Side-chain changes in a minibinder against a PadR family regulator

The target is a PadR family transcriptional regulator from Actinomycetes, or possibly one domain of it.

Target sequence: MSLRMALLTLIAGEPRSGYDIGQEFDGVLKFVWHAKPTQVYPELKRLAAEGLIRKQEEGPRGRRPYEITEDGQTELRQWLTATPPDHSLRNETVLRSFALWLVEPEEANAFLSNELEYHRMRLRGMRVLTKNLDLGRPADRAALLGLEAGIRRLEAMISWAEWAIETVQAWPTGEEQTSA

Starting binder, 67 residues: MAFLRPYLESKENNYIAAQKALKRAKKELKKAPPKDRAFYKDVVDDLKILTRVLKKVDKKEKRARRQ

Predicted structure:
């Protein structure tokens, strides 16, 4: 999946300036897709040069939102219907858990506890975002799908971390391993 | 991450609670040993985003009260 499809999705929901897009990548879509401003602005220029978005005329405050074009909508529709999703899984928290046998149980517990609190922090934020959607807007109805997926993934990671903390407590200590 | 517990348990306005958490997380980042700085930076960055979102929500709620 490319940054171009994430930008087209945002702009299709409503016209947005480059500043507004930066704010939304730092908010809702950070859970799903991460991009830095140094990546976002060049991609917006490419999309505009390809005719997939266009800048609106400058408003009273100098803002020039991008809007999606018919060609942009066509490309987005084709991506949704003809391109299979990337199913590759990346979860560094889980990857690291395969190696926790290399550290002391206290160190494993500290890692898992930090991850638990981090995910709890994100869950609180995601719930606020979800409750502030306007479901009278089609774009917000679709955003609910993504936010609910995010909430459920966070709840699962929290449940896993709680289980993992209890599980690590039953591991043999260094004392038991040293005697072997 | 014990420093996040007051935020997670706070009954204050969400924006105020997030602002306090962000201030504390920045302090913890400055204290962090080099091996932990990337982790604390992620926490700070996420709290910055959350605080920005909650500021908009707070402004919207204040305007609604004034009609």
């Amino acid at each position: 999946m490319s940054l171009r499809m994430a930008l087209l999705t945002l702009i299709a929901g409503e016209p947005r300036s480059g500043y507004d897009i930066g704010q939304e990548f730092d908010g809702v879509l950070k859970f799903v897709w991460h991009a830095k401003p140094t990546q976002v602005y060049p991609e917006l220029k490419r999309l505009a040069a390809e005719g997939l978005i266009r800048k609106q005329e400058e408003g009273p405050r100098g803002r020039r939102p991008y809007e999606i074009t018919e060609d942009g909508q066509t490309e987005l529709r084709q991506w949704l219907t003809a391109t299979p999703p990337d199913h590759s899984l990346r979860n560094e928290t889980v990857l690291r858990s395969f190696a926790l046998w290399l550290v002391e149980p206290e160190e494993a517990n500290a890692f898992l506890s930090n991850e638990l609190e981090y995910h709890r922090m994100r869950l609180r934020g995601m719930r606020v975002l979800t409750k502030n959607l306007d479901l009278g807007r089609p774009a917000d109805r679709a955003a609910l799908l993504g936010l609910e997926a995010g909430i459920r993934r966070l709840e699962a990671m929290i449940s896993w971390a709680e289980w993992a903390i209890e599980t690590v407590q039953a591991w043999p200590t260094g004392e038991e391993q040293t005697s072997a | 991450m014990a420093f996040l517990r007051p935020y997670l348990e706070s009954k204050e306005n969400n924006y105020i609670a997030a602002q306090k958490a962000l201030k504390r997380a920045k302090k913890e980042l400055k204290k962090a040993p080099p091996k932990d700085r990337a982790f604390y930076k992620d926490v700070v960055d996420d709290l910055k985003i959350l605080t920005r979102v909650l500021k908009k929500v707070d402004k919207k709620e204040k305007r609604a009260r004034r009609q």

The site spans two helical stretches of the target. One includes D26, G27, K30 and F31. The other runs from N114 to N132 and mixes hydrophobic side chains (Y118, M121, V128, L129) with charged ones (E117, R120, R122, R124, K131).

All structures and binding effects here are model predictions, and experiments might show something different. Each variant is built from, and compared with, the current lead, meaning the best design so far. Changes always refer to the binder.

1. L4→V/D46→S. Binder L4, in helix 1, rests on target E117 and M121. Binder D46, in helix 3, forms salt bridges with target K30 and R122, hydrogen-bonds to Y118 and touches M121. This variant is predicted to lose affinity, so the starting design remains the lead. No reliable bound structure emerges. Serine cannot form salt bridges, a plausible cost, but the shorter valine may also contribute.

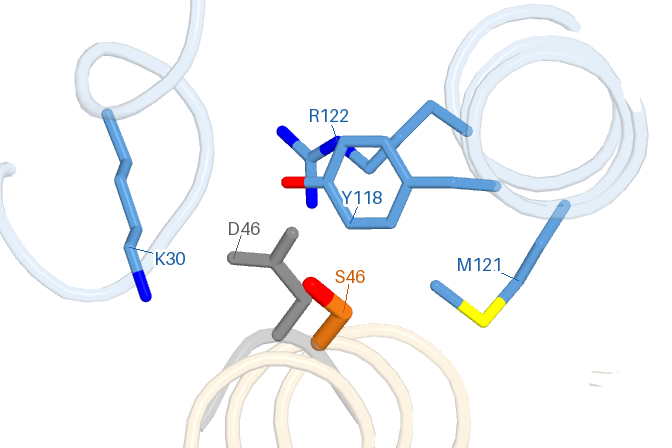
D46→S beside target K30, Y118, M121 and R122, with the old side chain gray, the new one orange and target residues blue. These views use one predicted model apiece and draw its polar contacts as dashes; the text follows the consensus of the predictions, so the two can differ.

2. F39→L. Binder F39, in helix 3, lies against target N114. With this change, binding would probably improve, and the variant becomes the current lead. Leucine still touches N114, while binder D46 stops packing against target Y118. The smaller side chain may fit more easily, but the contacts do not explain the gain.

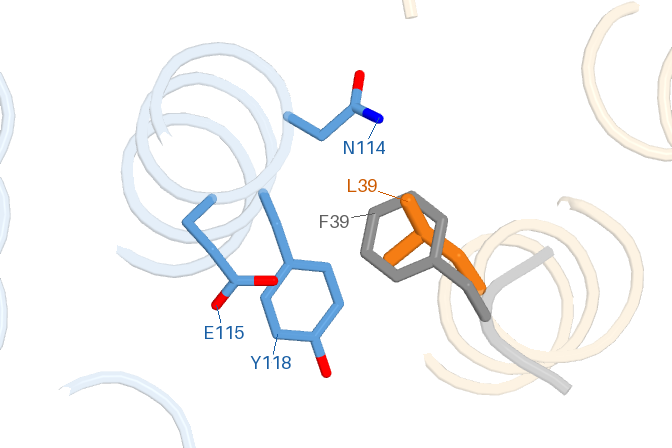
F39→L beside target N114, E115 and Y118.

3. L8→Q/N14→I. Binder L8, in helix 1, leans on target R120 and M121. Binder N14, in helix 2, hydrogen-bonds to target R124 and touches V128. The predicted effect is a large impairment, and neither change is kept. The variant cannot be placed with confidence. Glutamine makes a hydrophobic contact polar, and isoleucine removes a hydrogen-bonding group, so either could be responsible.

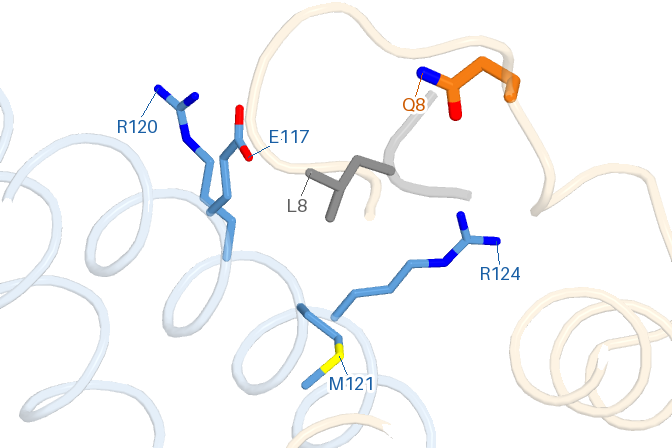
L8→Q, laid onto the earlier design's pose, with target E117, R120, M121 and R124.

4. R52→K. Binder R52, in helix 3, only grazes target Q23 and D26. One would expect this variant to bind about as tightly as the current lead, which stays in place. Lysine finds no lasting partner on the target. Exchanging one positive side chain for another probably matters little at so marginal a contact.

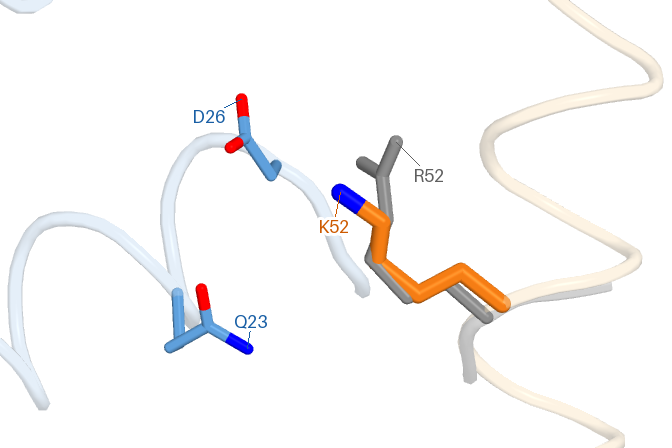
R52→K near target Q23 and D26.

5. M1→N/D46→M. Binder M1, in the N-terminal loop, lies across target N114, E117 and Y118, with a backbone hydrogen bond to N114. Binder D46 engages target K30, R122, Y118 and M121. Here predicted binding gets worse, and both changes are dropped. There is no dependable pose to inspect. Methionine cannot replace aspartate's charge, and asparagine offers less nonpolar surface than methionine, so both changes are suspects.

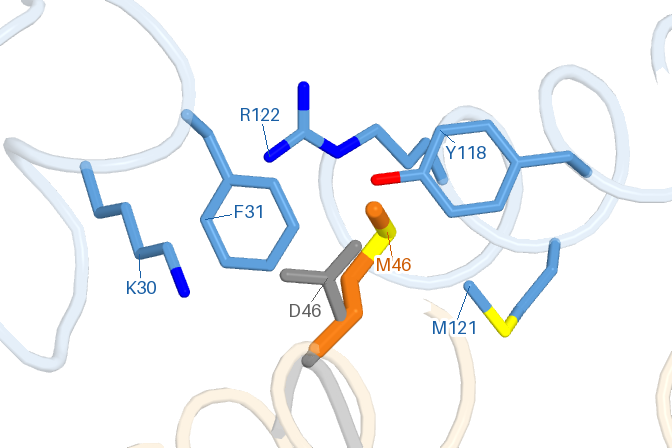
D46→M, laid onto the earlier design's pose, with target K30, F31, Y118, M121 and R122.

6. M1→R/L39→F. Binder M1 covers target N114, E117 and Y118, and binder L39 also meets N114. The variant loses predicted affinity and is set aside. Its placement is uncertain. Restoring phenylalanine undoes the favorable change of variant 2, which might explain the loss, so arginine's own effect is unresolved.

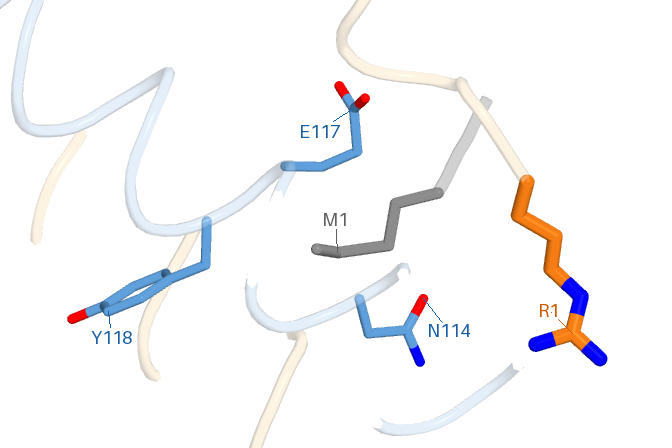
M1→R beside target N114, E117 and Y118.

7. N14→E/L54→A. Binder N14 hydrogen-bonds to target R124, and both it and binder L54, in helix 3, touch target V128. Binding is predicted to improve, and both changes enter the current lead. Glutamate forms a salt bridge with R124 and packs against it and V128, while alanine hardly reaches V128. Binder V53 and V57 gain contacts with target N132 and K131, respectively. Charge pairing is an attractive explanation, though the smaller alanine may also let helix 3 settle differently.

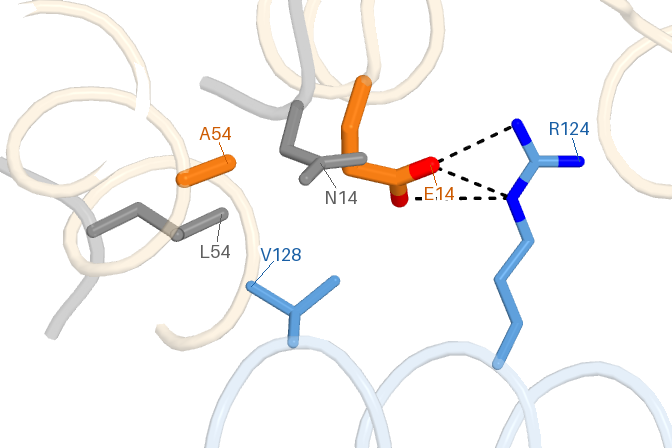
N14→E/L54→A with target R124 and V128.

8. M1→Y. Binder M1 still spans target N114, E117 and Y118. The computed result is a severe impairment, so methionine stays. Tyrosine keeps the backbone hydrogen bond and the packing with N114 and Y118, but loses E117. Binder V43 also leaves target Y118 and M121, and binder D46 loses its hydrogen bond to Y118. The rigid ring probably disturbs a region that accommodates flexible methionine.

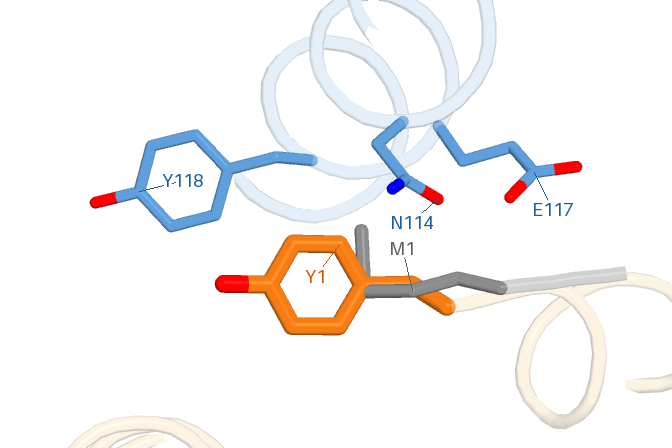
M1→Y beside target N114, E117 and Y118.

9. A17→W/L50→F. Binder A17, in helix 2, scarcely reaches target R124, while binder L50, in helix 3, sits against target F31 and G125. One would expect this variant to bind much more tightly, and it becomes the current lead. Tryptophan lies against R124, and phenylalanine keeps leucine's partners while adding M121, R122 and L129. Binder E14 also gains a salt bridge with target K131. Because glycine has no side chain, G125 probably leaves a hollow that phenylalanine fills well, although this variant cannot apportion the credit.

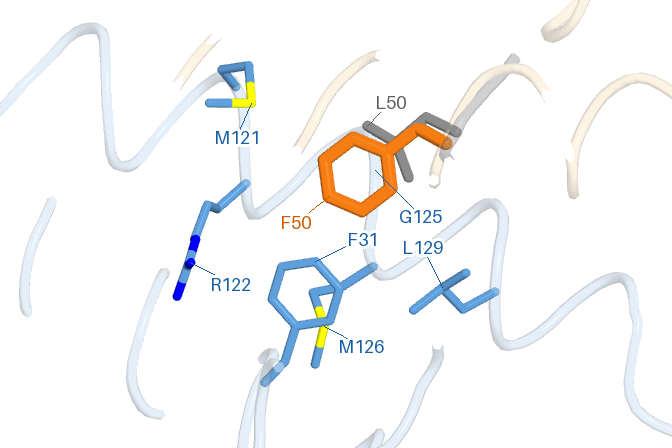
L50→F among target F31, M121, R122, G125, M126 and L129.

10. L8→A/V53→L. Binder L8 contacts target R120 and M121, and binder V53, in helix 3, contacts target V128, L129 and N132. With this pair, modelled binding gets far worse, and the lead is unchanged. Alanine retains only a backbone hydrogen bond to target R124. Leucine gains a backbone hydrogen bond to N132 but loses V128, and binder K60 loses its hydrogen bonds to N132. Lost hydrophobic packing at either position could explain the drop.

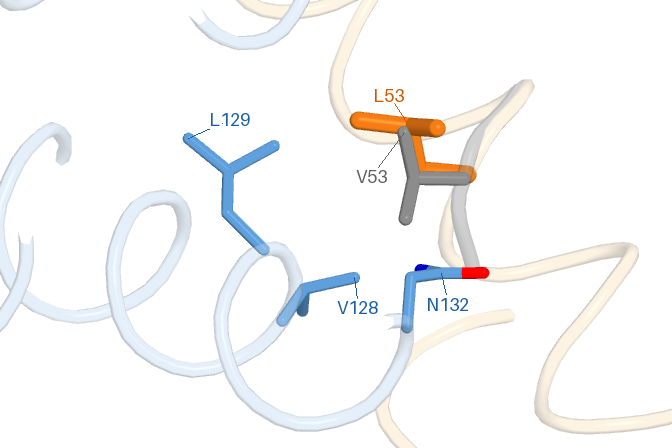
V53→L beside target V128, L129 and N132.

11. R5→K/L8→D. Binder R5, in helix 1, forms a salt bridge with target E117 but lies near the like-charged R120. Binder L8 packs against target R120 and M121, with a backbone hydrogen bond to R124. The variant is predicted to lose affinity and is not kept. Lysine only brushes E117, and aspartate makes no stable contact. Losing leucine's nonpolar surface would fit variants 3 and 10 too, although position 8 never changes alone.

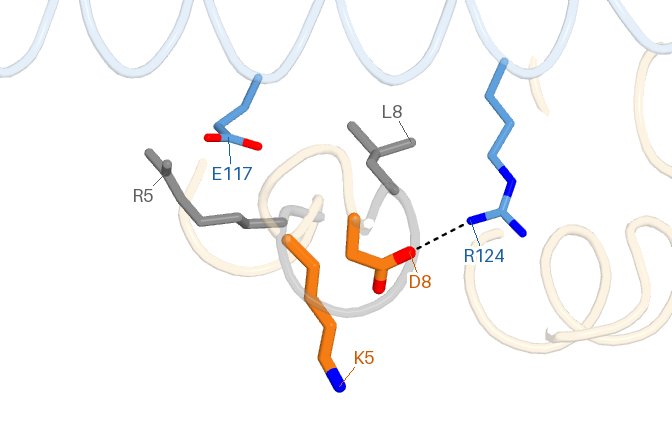
R5→K/L8→D with target E117 and R124, the old binder laid onto the new pose.

12. R5→D/V53→F. Binder R5 pairs with target E117, and binder V53 meets target V128, L129 and N132. If these changes were made, binding would probably be compromised, so the lead stands. Aspartate puts a negative charge near E117. Phenylalanine reaches target G27 and V28 but leaves V128, and binder K60 again loses its bonds to N132. Charge repulsion, crowding by the ring, or both may be at work.

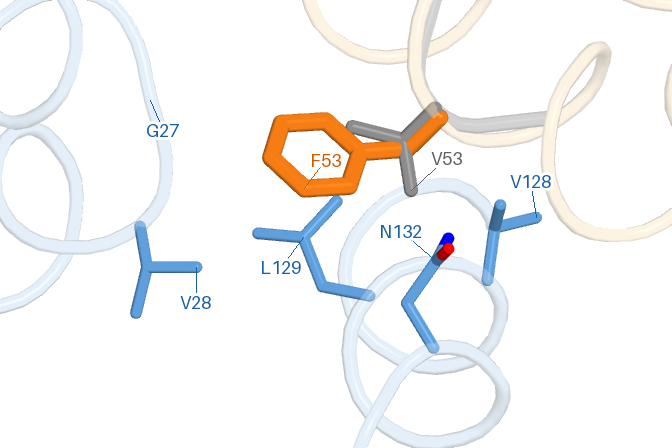
V53→F among target G27, V28, V128, L129 and N132.

13. D45→T/F50→V. Binder D45, in helix 3, skims target K30, while binder F50 nestles among target F31, M121, R122, G125 and L129. The prediction is an impairment, and neither change is retained. Threonine remains just as peripheral, and valine touches only target G125 and V128. The likeliest reading is that valine underfills the space the ring occupies, though the lost charge at position 45 could contribute.

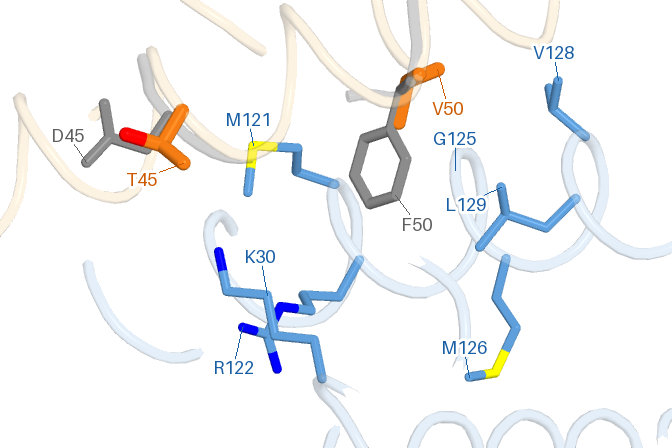
D45→T/F50→V with target K30, M121, R122, G125, V128 and L129.

14. W17→I. Binder W17 rests on target R124. One would expect this variant to bind about as tightly as the current lead, which keeps tryptophan. Isoleucine makes only glancing contact with R124, and binder R5 loses its salt bridge, but binder Y7 gains packing against target M121 and R124, perhaps compensating. Tryptophan thus looks replaceable, which points indirectly toward F50 as the larger contributor in variant 9.

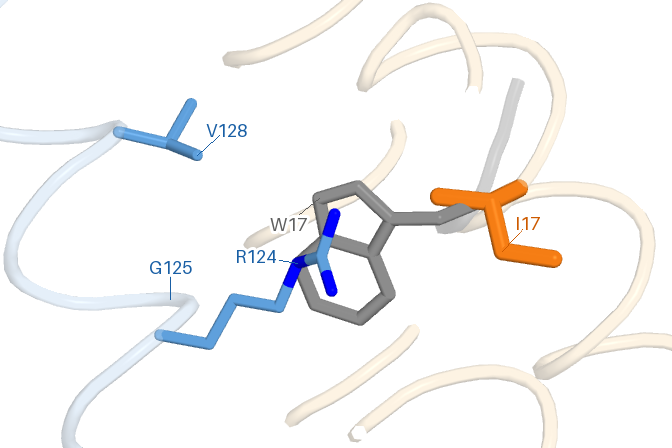
W17→I beside target R124, G125 and V128.

15. K60→S. Binder K60, in helix 3, hydrogen-bonds to the side chain and backbone of target N132. Predicted binding stays about where it is, and lysine remains. Serine has no persistent contact with the target. These bonds probably add little, perhaps because water can satisfy the same groups, so their loss is an unlikely explanation for variants 10 and 12.

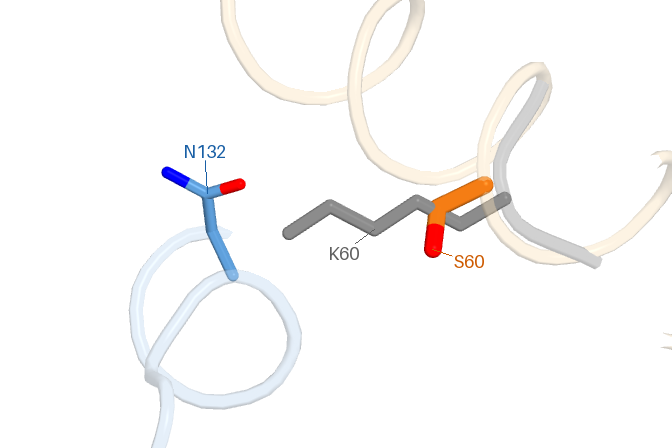
K60→S near target N132.

16. S10→Y/D46→L. Binder S10, in a loop, hydrogen-bonds through its backbone to target R124. Binder D46 bridges target K30 and R122 and hydrogen-bonds to Y118. This variant loses affinity in the prediction and is discarded. Tyrosine preserves the backbone bond, although binder Y7 and E12 lose theirs to R124. Leucine packs against target Y118, M121 and R122 without aspartate's polar bonds. As in variants 1 and 5, the missing charge is a plausible cause, but a disturbed loop may share the blame.

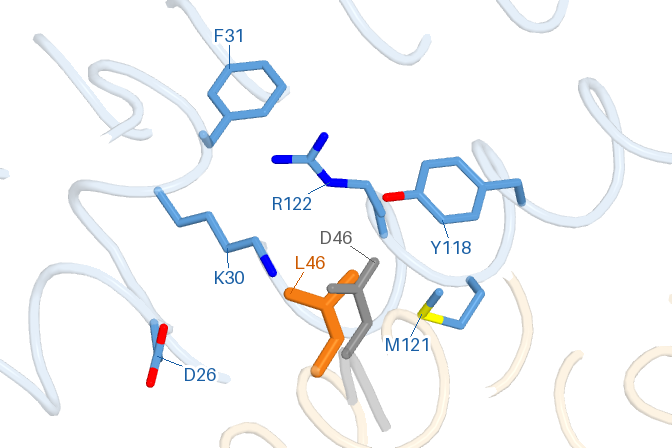
D46→L among target D26, K30, F31, Y118, M121 and R122.

17. D45→I/L47→S. Binder D45 lightly touches target K30, and binder L47, in helix 3, presses against target M121. With these changes, binding would probably be badly compromised, so neither is adopted. Isoleucine still only skims K30, serine nearly loses M121, and binder E12 loses its backbone bond to target R124. A small polar residue probably weakens the hydrophobic cover around M121, though an effect from position 45 cannot be excluded.

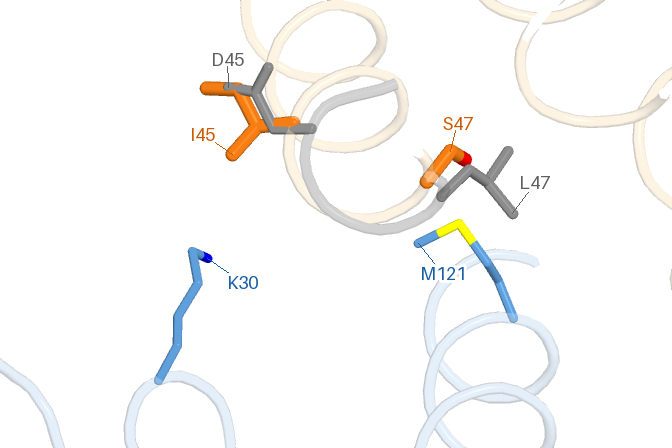
D45→I/L47→S with target K30 and M121.

The best design overall is variant 9, which carries N14→E/A17→W/F39→L/L50→F/L54→A. It is predicted to bind far better than the start, and its interface is modelled with confidence.

Final sequence: MAFLRPYLESKENEYIWAQKALKRAKKELKKAPPKDRALYKDVVDDLKIFTRVAKKVDKKEKRARRQ

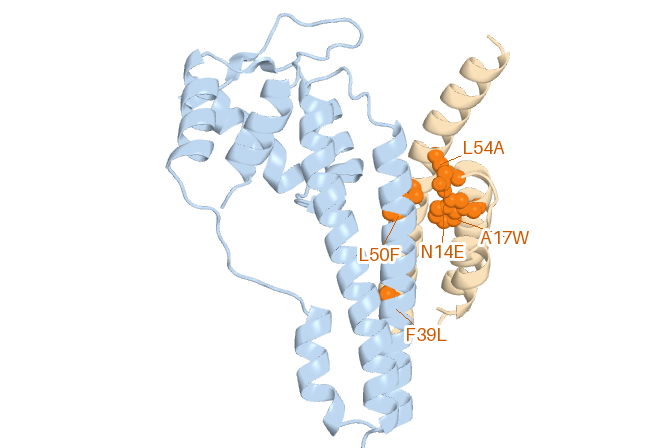
The final complex, with the target pale blue, the binder pale orange and side chains that differ from the start as orange spheres.

The predictions favor a binder that covers target M121 and the surface around G125 with hydrophobic side chains: leucine at binder positions 8 and 47, phenylalanine at 50 and a compact valine at 53. Near target N114 and Y118, single changes favor methionine over tyrosine at binder position 1 and leucine over phenylalanine at 39.

They also favor acidic side chains facing the target's positive charges, with binder D46 meeting target K30 and R122, and binder E14 meeting target R124 and K131. Binder positions 17, 52 and 60 tolerate the substitutions tried.

The changes to avoid are small or polar residues at binder positions 8 and 47, a small residue at 50, extra bulk at 53, removal of the charge at 46, and an acid at 5 beside target E117. Because these come from paired changes, each is an inference about what the predictions favor, best supported where several variants agree, as at positions 8 and 46.